The surface this antibody Fv covered was mostly loop, bordered by short stretches of strand and helix. It mixed charged side chains with a few rings and runs of small residues such as serine and glycine. It belonged to a bacterial dinitrogenase iron-molybdenum cofactor biosynthesis domain-containing protein.

Target sequence: MKIAIPLFKERVSPHFGSSSRLLLVETNGRKISQEAKWEVGAGSPVEMARRLVDLGVEKLICGGIQSYCKEWLIKKGLIVVDNQKGAAEEIIRNLLQSER

Starting Fv: VH: EVKLQESGAELVKPGASVKLSCKASGYTSTDSYMDWVKQRPGQGLEWIGNIYLRTGKTNYNEKFKNKATLTVDTSSSTAYMQLSSLTSDDSAVYYCARDYFDDDEDDIPALVFWGQGTSVTVSS VL: DIVMTQSQKFMSTSVGDRVSITCKASQNVNDHVSWYQQKPGKSPKPLIYWASSRFTGVPDRFTGSRSGTDFTLTISNVQSEDLADYFCEQQNGDKGTFGAGTKLELK

A model of the two together, with the target as the first chain:
Amino acid sequence: MKIAIPLFKERVSPHFGSSSRLLLVETNGRKISQEAKWEVGAGSPVEMARRLVDLGVEKLICGGIQSYCKEWLIKKGLIVVDNQKGAAEEIIRNLLQSER
Amino acid sequence: EVKLQESGAELVKPGASVKLSCKASGYTSTDSYMDWVKQRPGQGLEWIGNIYLRTGKTNYNEKFKNKATLTVDTSSSTAYMQLSSLTSDDSAVYYCARDYFDDDEDDIPALVFWGQGTSVTVSS
Amino acid sequence: DIVMTQSQKFMSTSVGDRVSITCKASQNVNDHVSWYQQKPGKSPKPLIYWASSRFTGVPDRFTGSRSGTDFTLTISNVQSEDLADYFCEQQNGDKGTFGAGTKLELK
């Protein structure tokens, strides 16, 4: 599963689309098979949403997101888990444990 | 009450090294960065770098990459900055500063807490 | 390397005036700009984060705004206690950058 987390430093960005960096995690069962941090350019919510679709992201874990972006991403087939905060590493760790 | 307590004033000779400390109390979470800031007398603020308290990951201003070394001791909630090969240009006040992240409140992604500053004087 | 330019090093004002302090980023930094106030002999004090959000306890006369890469701190109804140095800072990625500062003085 390909998961994206917009970052601010090591934490989930409070505002979707305001992030300059994206954590991309690919999982295979309960294990991380690949992990990368991508620098993203000048952002708007629309540009970030389009980028997630182009990257083949399946799950977005984010903070606050505009309703129109969330709805558009869901229509494109993404699972959107919003209103999250905290260290991105802990969120991924907790996610992998609960998949059982 | 959150407090950042910096080490005392330093008078050092050119070419020496000095290690400054910044001890956090009242908010000892390791899930944030400690930033270091330089201010020469009568001048502005210069960002030196930061360190993630949980992992020790560092980011440096390129200007200070060969001057400053940031470390952290998580067991004592203390961050350190070593300044090497001191010259008169290193005479300044050095601040530690920290953002605030709370599981129950909104994250504040700015330097909320500041130490009192440590004066370093490099004398000939 | 992101540069934050405060083109006005000094600004003269009078109590009751409205002043605007500007800061220009050399590239897009989103809204990841904060403003700090510093009085002589004191540590910097945060005023604004996320370009326009006030810290708790900061008077309503302080407002922050953004237009693209141009950021503005506006002080309405300037008070004598507002005479200080003002710094913008960006932390759009992992690294921070301060502007050179703007000193607000009485005429």

All structures and binding effects here were computed predictions, and experiments might show something different. HC and LC mark the binder's heavy and light chains, each numbered sequentially.

At the start, HC Y33, Y52 and K57 gathered around target E10, and HC R54 formed a salt bridge with target E90. LC H32 and W50 lay against target F8, LC Q91 hydrogen-bonded to target K9, and LC D94 paired with target R21. Each mutant was built on the best design so far, called the parent sequence.

When HC R54Y/I108D and LC H32E/N92D were introduced into the starting design, predicted binding declined sharply. In the parent, HC R54 had its salt bridge, LC H32 touched target F8 and S18, and the LC N92 backbone bonded to target S20. The mutant could not be placed reliably on the target. Adding three acids while removing an arginine may have upset the charge match, but no single substitution could be blamed.

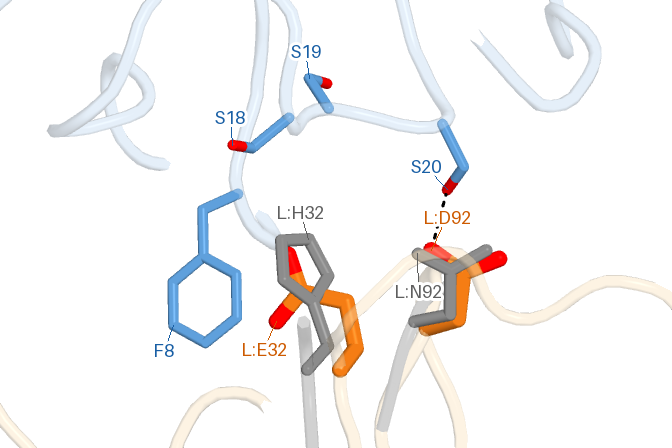
LC H32E/N92D near target F8, S18, S19 and S20, with old side chains in gray, new ones in orange and target residues in blue. The close-ups each come from a single predicted structure, whose polar contacts are dashed; the description keeps to bonds found in a majority of the models.

With HC Y33W and LC N92F, the complex was predicted to form more readily. The tryptophan stayed against target K9 and E10, trading the tyrosine's hydrogen bond to E10 for one to the K9 backbone. The phenylalanine kept the backbone bond to target S20 and added packing against S19, S20 and A42, small residues that leave room for a ring. Either substitution could have driven the gain, and both entered the parent sequence.

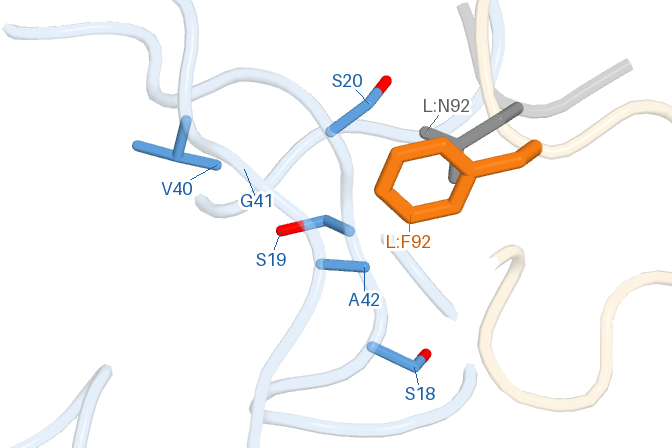
LC N92F beside target S18 to S20 and V40 to A42.

For this binder, LC W50L/Q91W hindered predicted binding. LC W50 had covered target P14 and H15, whereas leucine reached only H15. At LC 91, tryptophan rested against target F8 and K9 but gave up the glutamine's hydrogen bond to K9. The lysine may have preferred a polar partner, or the leucine may have covered too little, and the pair was dropped.

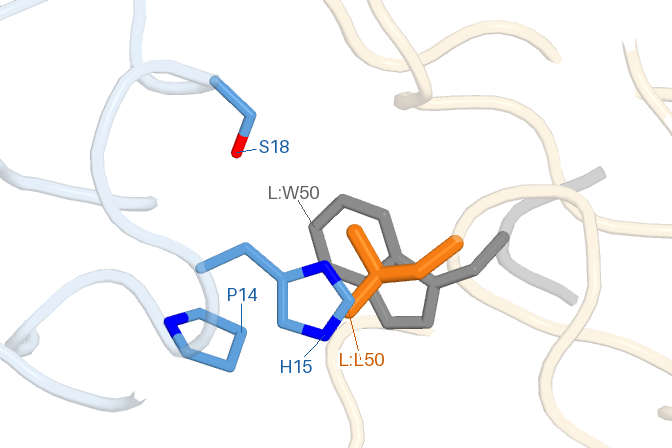
LC W50L with target P14, H15 and S18.

HC D31N/F101H/D107S left the binder, as modelled, about as potent as the parent sequence, which was retained. HC 31 bonded to target R11 through its backbone, which asparagine could do equally well. The histidine gained a contact with R11, while HC 107 only grazed target R11 and P14 before and after. These side chains seemed to contribute little in this parent.

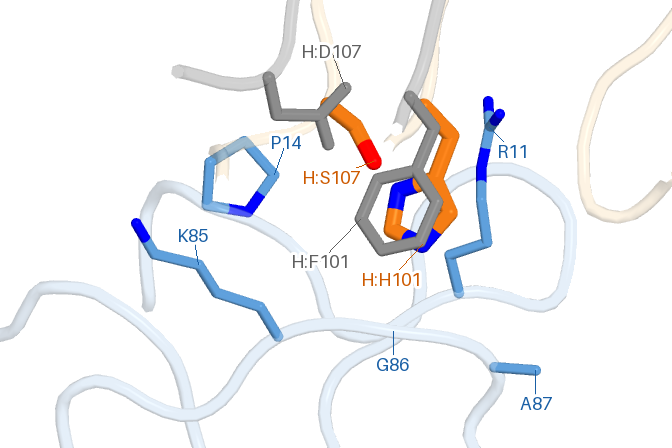
HC F101H/D107S among target R11, P14 and K85 to A87.

When HC W33Y/R54Y/E105D and LC N30G went into the parent sequence, predicted binding declined. HC R54 had been pairing with target E89 and E90, and LC N30 had bonded to the target backbone at S18 and G43. Tyrosine has no positive charge and glycine no side chain, so both were plausible costs. With no dependable model of the new complex, the cause stayed uncertain.

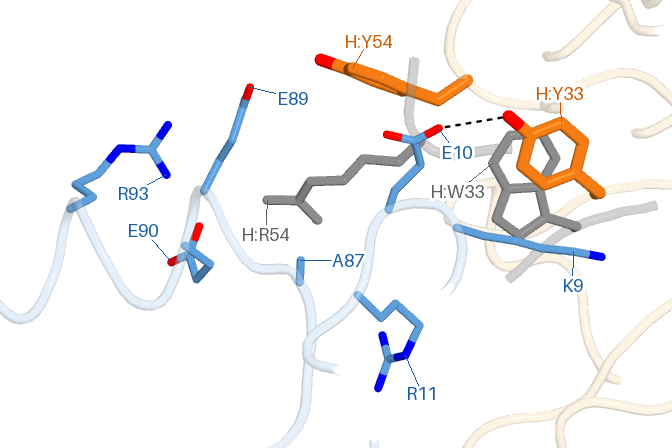
HC W33Y/R54Y near target K9, E10, E89 and E90.

With HC W33Y and LC H32E, the complex was expected to form far less readily. Again, no trustworthy bound arrangement emerged. Tyrosine at HC 33 had been accommodated in the starting design, which cast more suspicion on LC H32E. Histidine had leaned on target F8 and bonded to the S18 backbone, and glutamate offers neither a ring nor a hydrogen-bond donor. It was never tested alone, however.

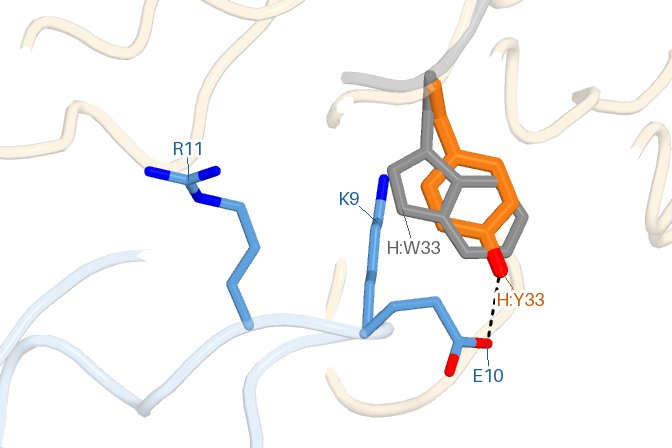
HC W33Y beside target K9, E10 and R11.

HC F101L/E105P with LC D94G badly hindered predicted binding. The mutant had no reliable placement, leaving only the old contacts as clues. HC F101 had no steady partner, but the HC E105 backbone had bonded to target K85, an arrangement that proline could disturb with its rigid ring and missing amide hydrogen. Glycine at LC 94 could not replace the salt bridge to target R21.

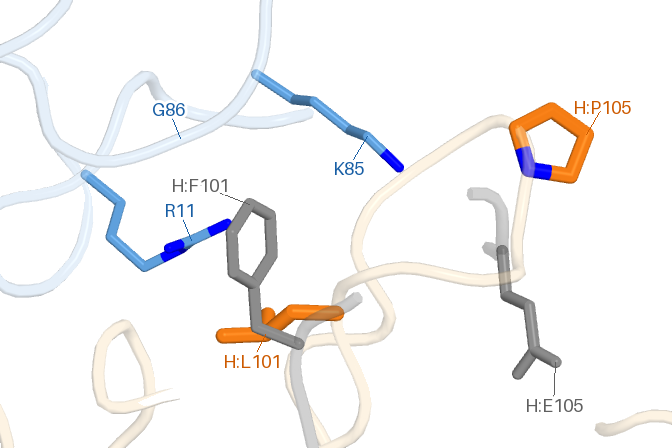
HC F101L/E105P near target R11, K85 and G86.

LC W50Y/F92L/D94E was predicted to leave the binder about equally potent. Tyrosine still covered target P14 and H15, leucine still lay against target S20 and A42, and glutamate preserved the salt bridge to target R21. Keeping an aromatic, a hydrophobic and an acidic residue in these respective places was apparently enough. The parent sequence stayed as it was.

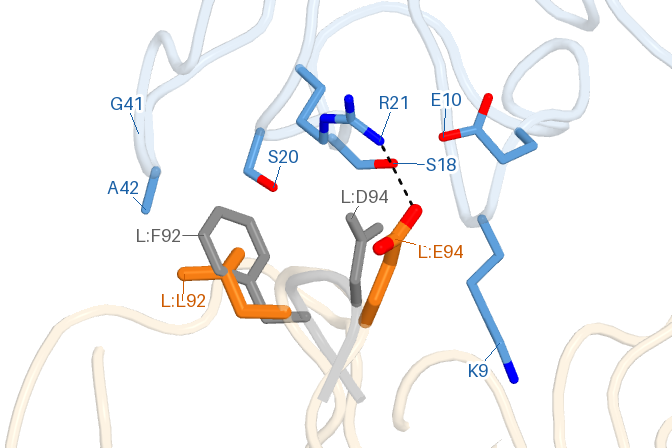
LC F92L/D94E with target K9, E10, S20, R21 and A42.

When HC Y52F was introduced alone, predicted binding declined. Tyrosine had sat against target E10, while phenylalanine hardly reached it, and nearby HC R54 lost its contact with target A87. Only a hydroxyl had been removed, suggesting that this polar tip helped seat the ring beside a charged residue. Tyrosine was kept.

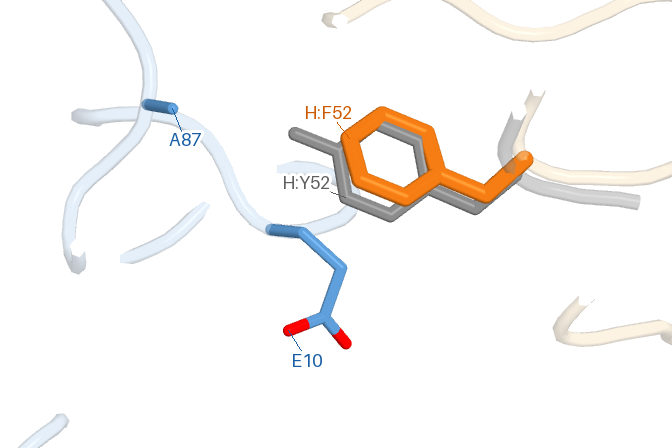
HC Y52F near target E10 and A87.

After LC V33L, the complex was expected to form about as readily as before. Neither valine nor leucine made lasting contact with the target, so the extra carbon probably mattered little to the interface. The substitution was not adopted at this step.

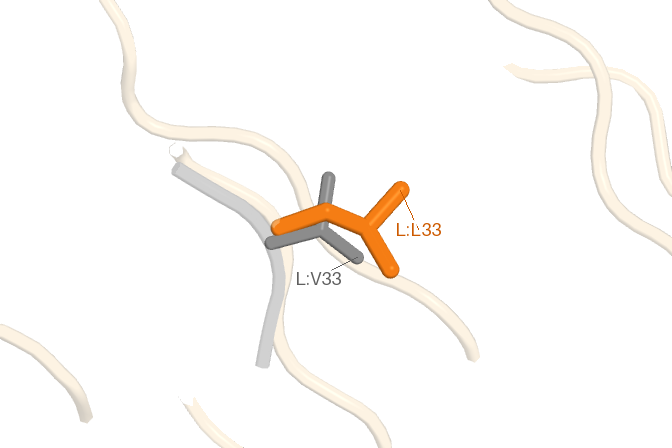
LC V33L, with no target residue close enough to be drawn.

For this binder, LC S53K/Q91D/G93Y helped predicted binding. Aspartate at LC 91 turned the hydrogen bond with target K9 into a salt bridge and also touched target F8. Tyrosine at LC 93 lay against target S20 and E39, where glycine had offered almost nothing, while LC K53 merely brushed target H15. Neighbouring LC F92 and D94 gained contacts too. Better charge pairing and fuller packing in CDR-L3 were the likely explanation, and all three substitutions were carried forward.

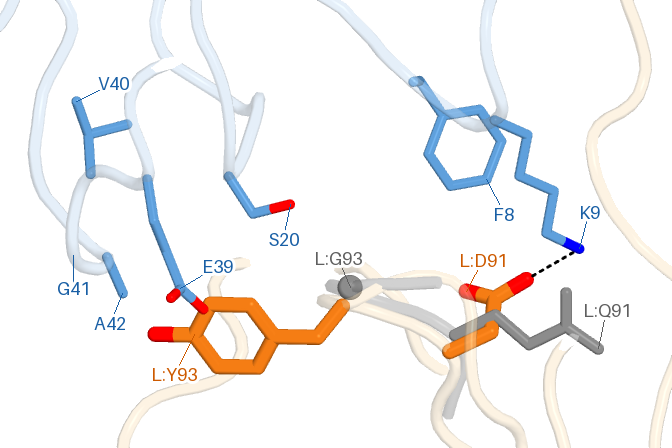
LC Q91D/G93Y among target F8, K9, S20 and E39.

LC F55S left the modelled binder about as potent as its new parent sequence. Neither side chain engaged the target steadily, and the loss of a backbone bond from HC D103 to target K85 had no evident cost. The parent was unchanged.

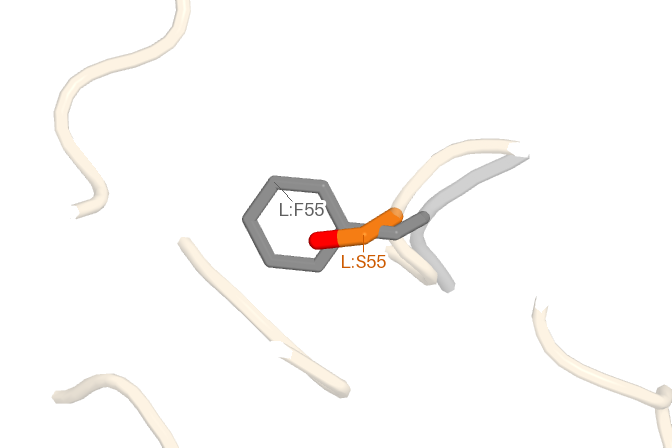
LC F55S, with no target residue near enough to show.

When LC D91E/F92N was introduced, predicted binding fell steeply. Glutamate kept the salt bridge to target K9 but lost contact with F8. Asparagine kept the backbone bond to target S20 but gave up the ring's packing across S19, S20, G41 and A42. LC D94 also lost its hold on target K9. Since the polar links at both substituted positions survived, the loss probably reflected a poorer fit around them.

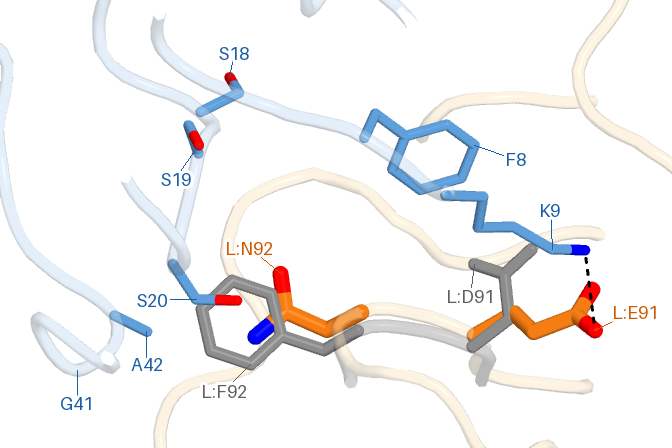
LC D91E/F92N with target F8, K9, S19, S20, G41 and A42.

With HC S29L/A110G and LC V33L/F55S, the complex was predicted to form more readily, and this mutant became the parent sequence. None of these positions held a steady target contact before or after. Elsewhere, LC D31 gained a hydrogen bond to target H15 and LC W50 met target F8, while HC E105 lost its bond to target K85. Both LC substitutions had been neutral alone, hinting at the HC pair or a combined effect on loop shape, but the contacts did not settle it.

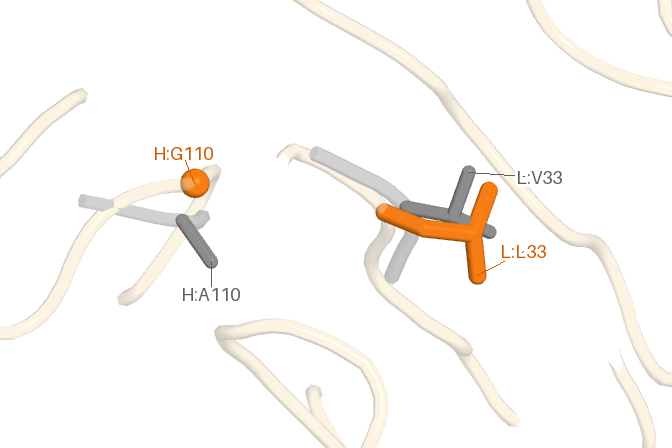
HC A110G and LC V33L, with no target residue within drawing range.

HC P109T on its own helped predicted binding and was carried forward. Proline had rested on target F8, whereas threonine had no steady partner, so the local contacts did not explain the gain. However, HC D99 formed a salt bridge with target R11, the HC D31 backbone bonded to the same arginine, and HC F101 settled against target K85, although some LC contacts were lost. Removing the proline may have let CDR-H3 adopt a more suitable shape.

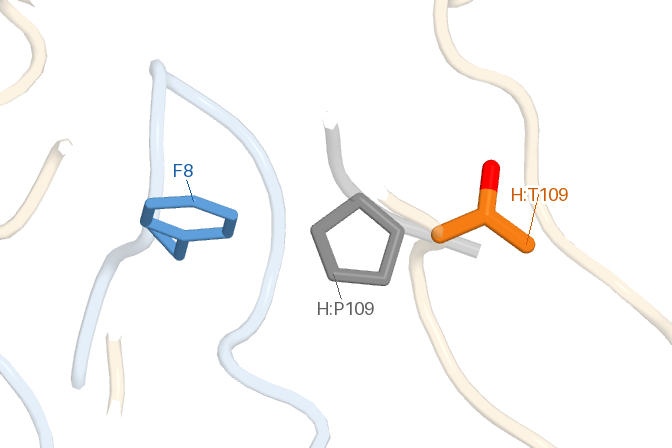
HC P109T beside target F8.

HC R54N/I108V with LC Y93P rendered the binder far less potent in the prediction. Asparagine lost the arginine's salt bridges to target E89 and E90, the shorter valine no longer reached target F8, and proline kept contact with target S20 but not E39. Each substitution removed something from a different part of the interface, so their costs could not be separated.

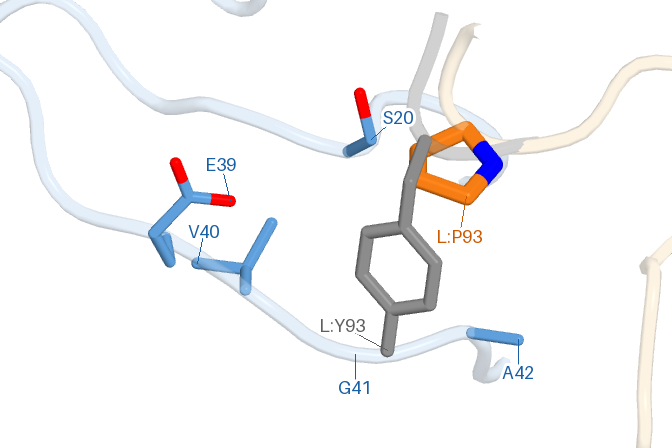
LC Y93P near target S20 and E39 to A42.

When HC D31G/W33Y/I108L and LC Y93G were introduced, predicted binding dropped sharply. The glycines at HC 31 and LC 93 scarcely reached target R11 and S20, respectively. Tyrosine at HC 33 bonded to target E10 in place of the K9 backbone, and leucine at HC 108 exchanged target P14 for K9. Undoing two substitutions from earlier gains plausibly contributed, although the other two could also have mattered.

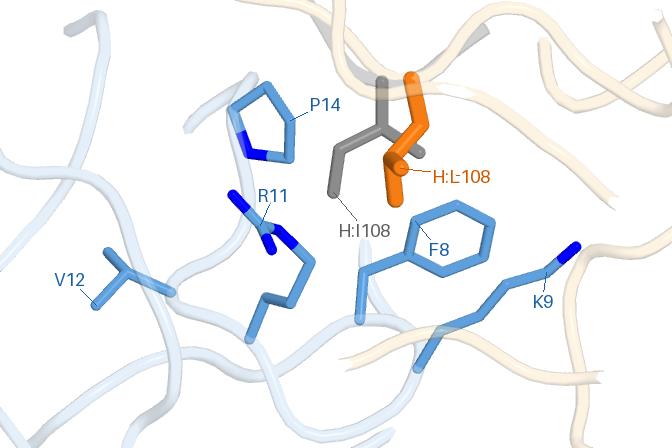
HC I108L among target F8, K9, R11, V12 and P14.

With HC Y52K/D107I, the complex was expected to form far less readily. Lysine made a new salt bridge to target E10, but HC W33 lost its packing there and HC R54 lost its bridge to target E90. Isoleucine touched target P14 in place of the aspartate's hydrogen bond and packing with H15. Another positive charge close to HC R54 and K57 may have unsettled that loop, or the lost H15 contact may have been costly.

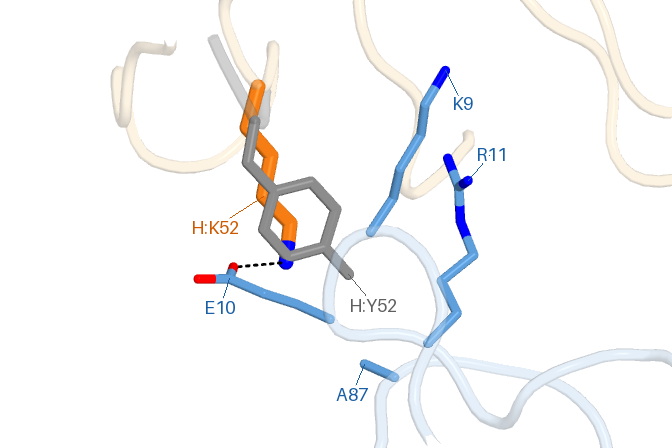
HC Y52K near target K9, E10, R11 and A87.

The best design overall was the mutant that added HC P109T. It carried HC S29L/Y33W/P109T/A110G and LC V33L/S53K/F55S/Q91D/N92F/G93Y, had a confidently modelled interface, and was predicted to bind far better than the start.

Final Fv: VH: EVKLQESGAELVKPGASVKLSCKASGYTLTDSWMDWVKQRPGQGLEWIGNIYLRTGKTNYNEKFKNKATLTVDTSSSTAYMQLSSLTSDDSAVYYCARDYFDDDEDDITGLVFWGQGTSVTVSS VL: DIVMTQSQKFMSTSVGDRVSITCKASQNVNDHLSWYQQKPGKSPKPLIYWASKRSTGVPDRFTGSRSGTDFTLTISNVQSEDLADYFCEQDFYDKGTFGAGTKLELK

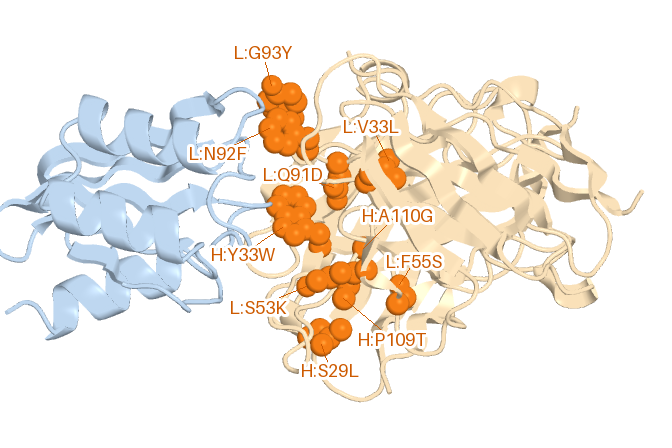
The whole final complex, with the target in pale blue, the binder in pale orange and side chains that differ from the start as orange spheres.

Against this target, the predictions favored a CDR-L3 that combined charge pairing with close packing: aspartate at LC 91 for target K9, an acid at LC 94 for target R21, a sizeable hydrophobic residue at LC 92 over target S20 and A42, and tyrosine at LC 93 reaching target E39. Around target K9 and E10, they favored HC W33 and Y52, with HC K57 supplying a salt bridge and HC R54 reaching across to target E89 and E90. The patch formed by target F8, P14 and H15 was best served by LC H32, an aromatic at LC 50 and HC I108. Acids in CDR-H3 met target R11, H15 and K85, and threonine was preferred to proline at HC 109.

The predictions argued against removing the hydroxyl of HC Y52. Less directly, because the evidence came from combined substitutions, they also disfavored an acid at LC 32, an uncharged residue at HC 54, and small replacements at LC 92 to 94. A new or preserved salt bridge was not enough when the packing around it was lost.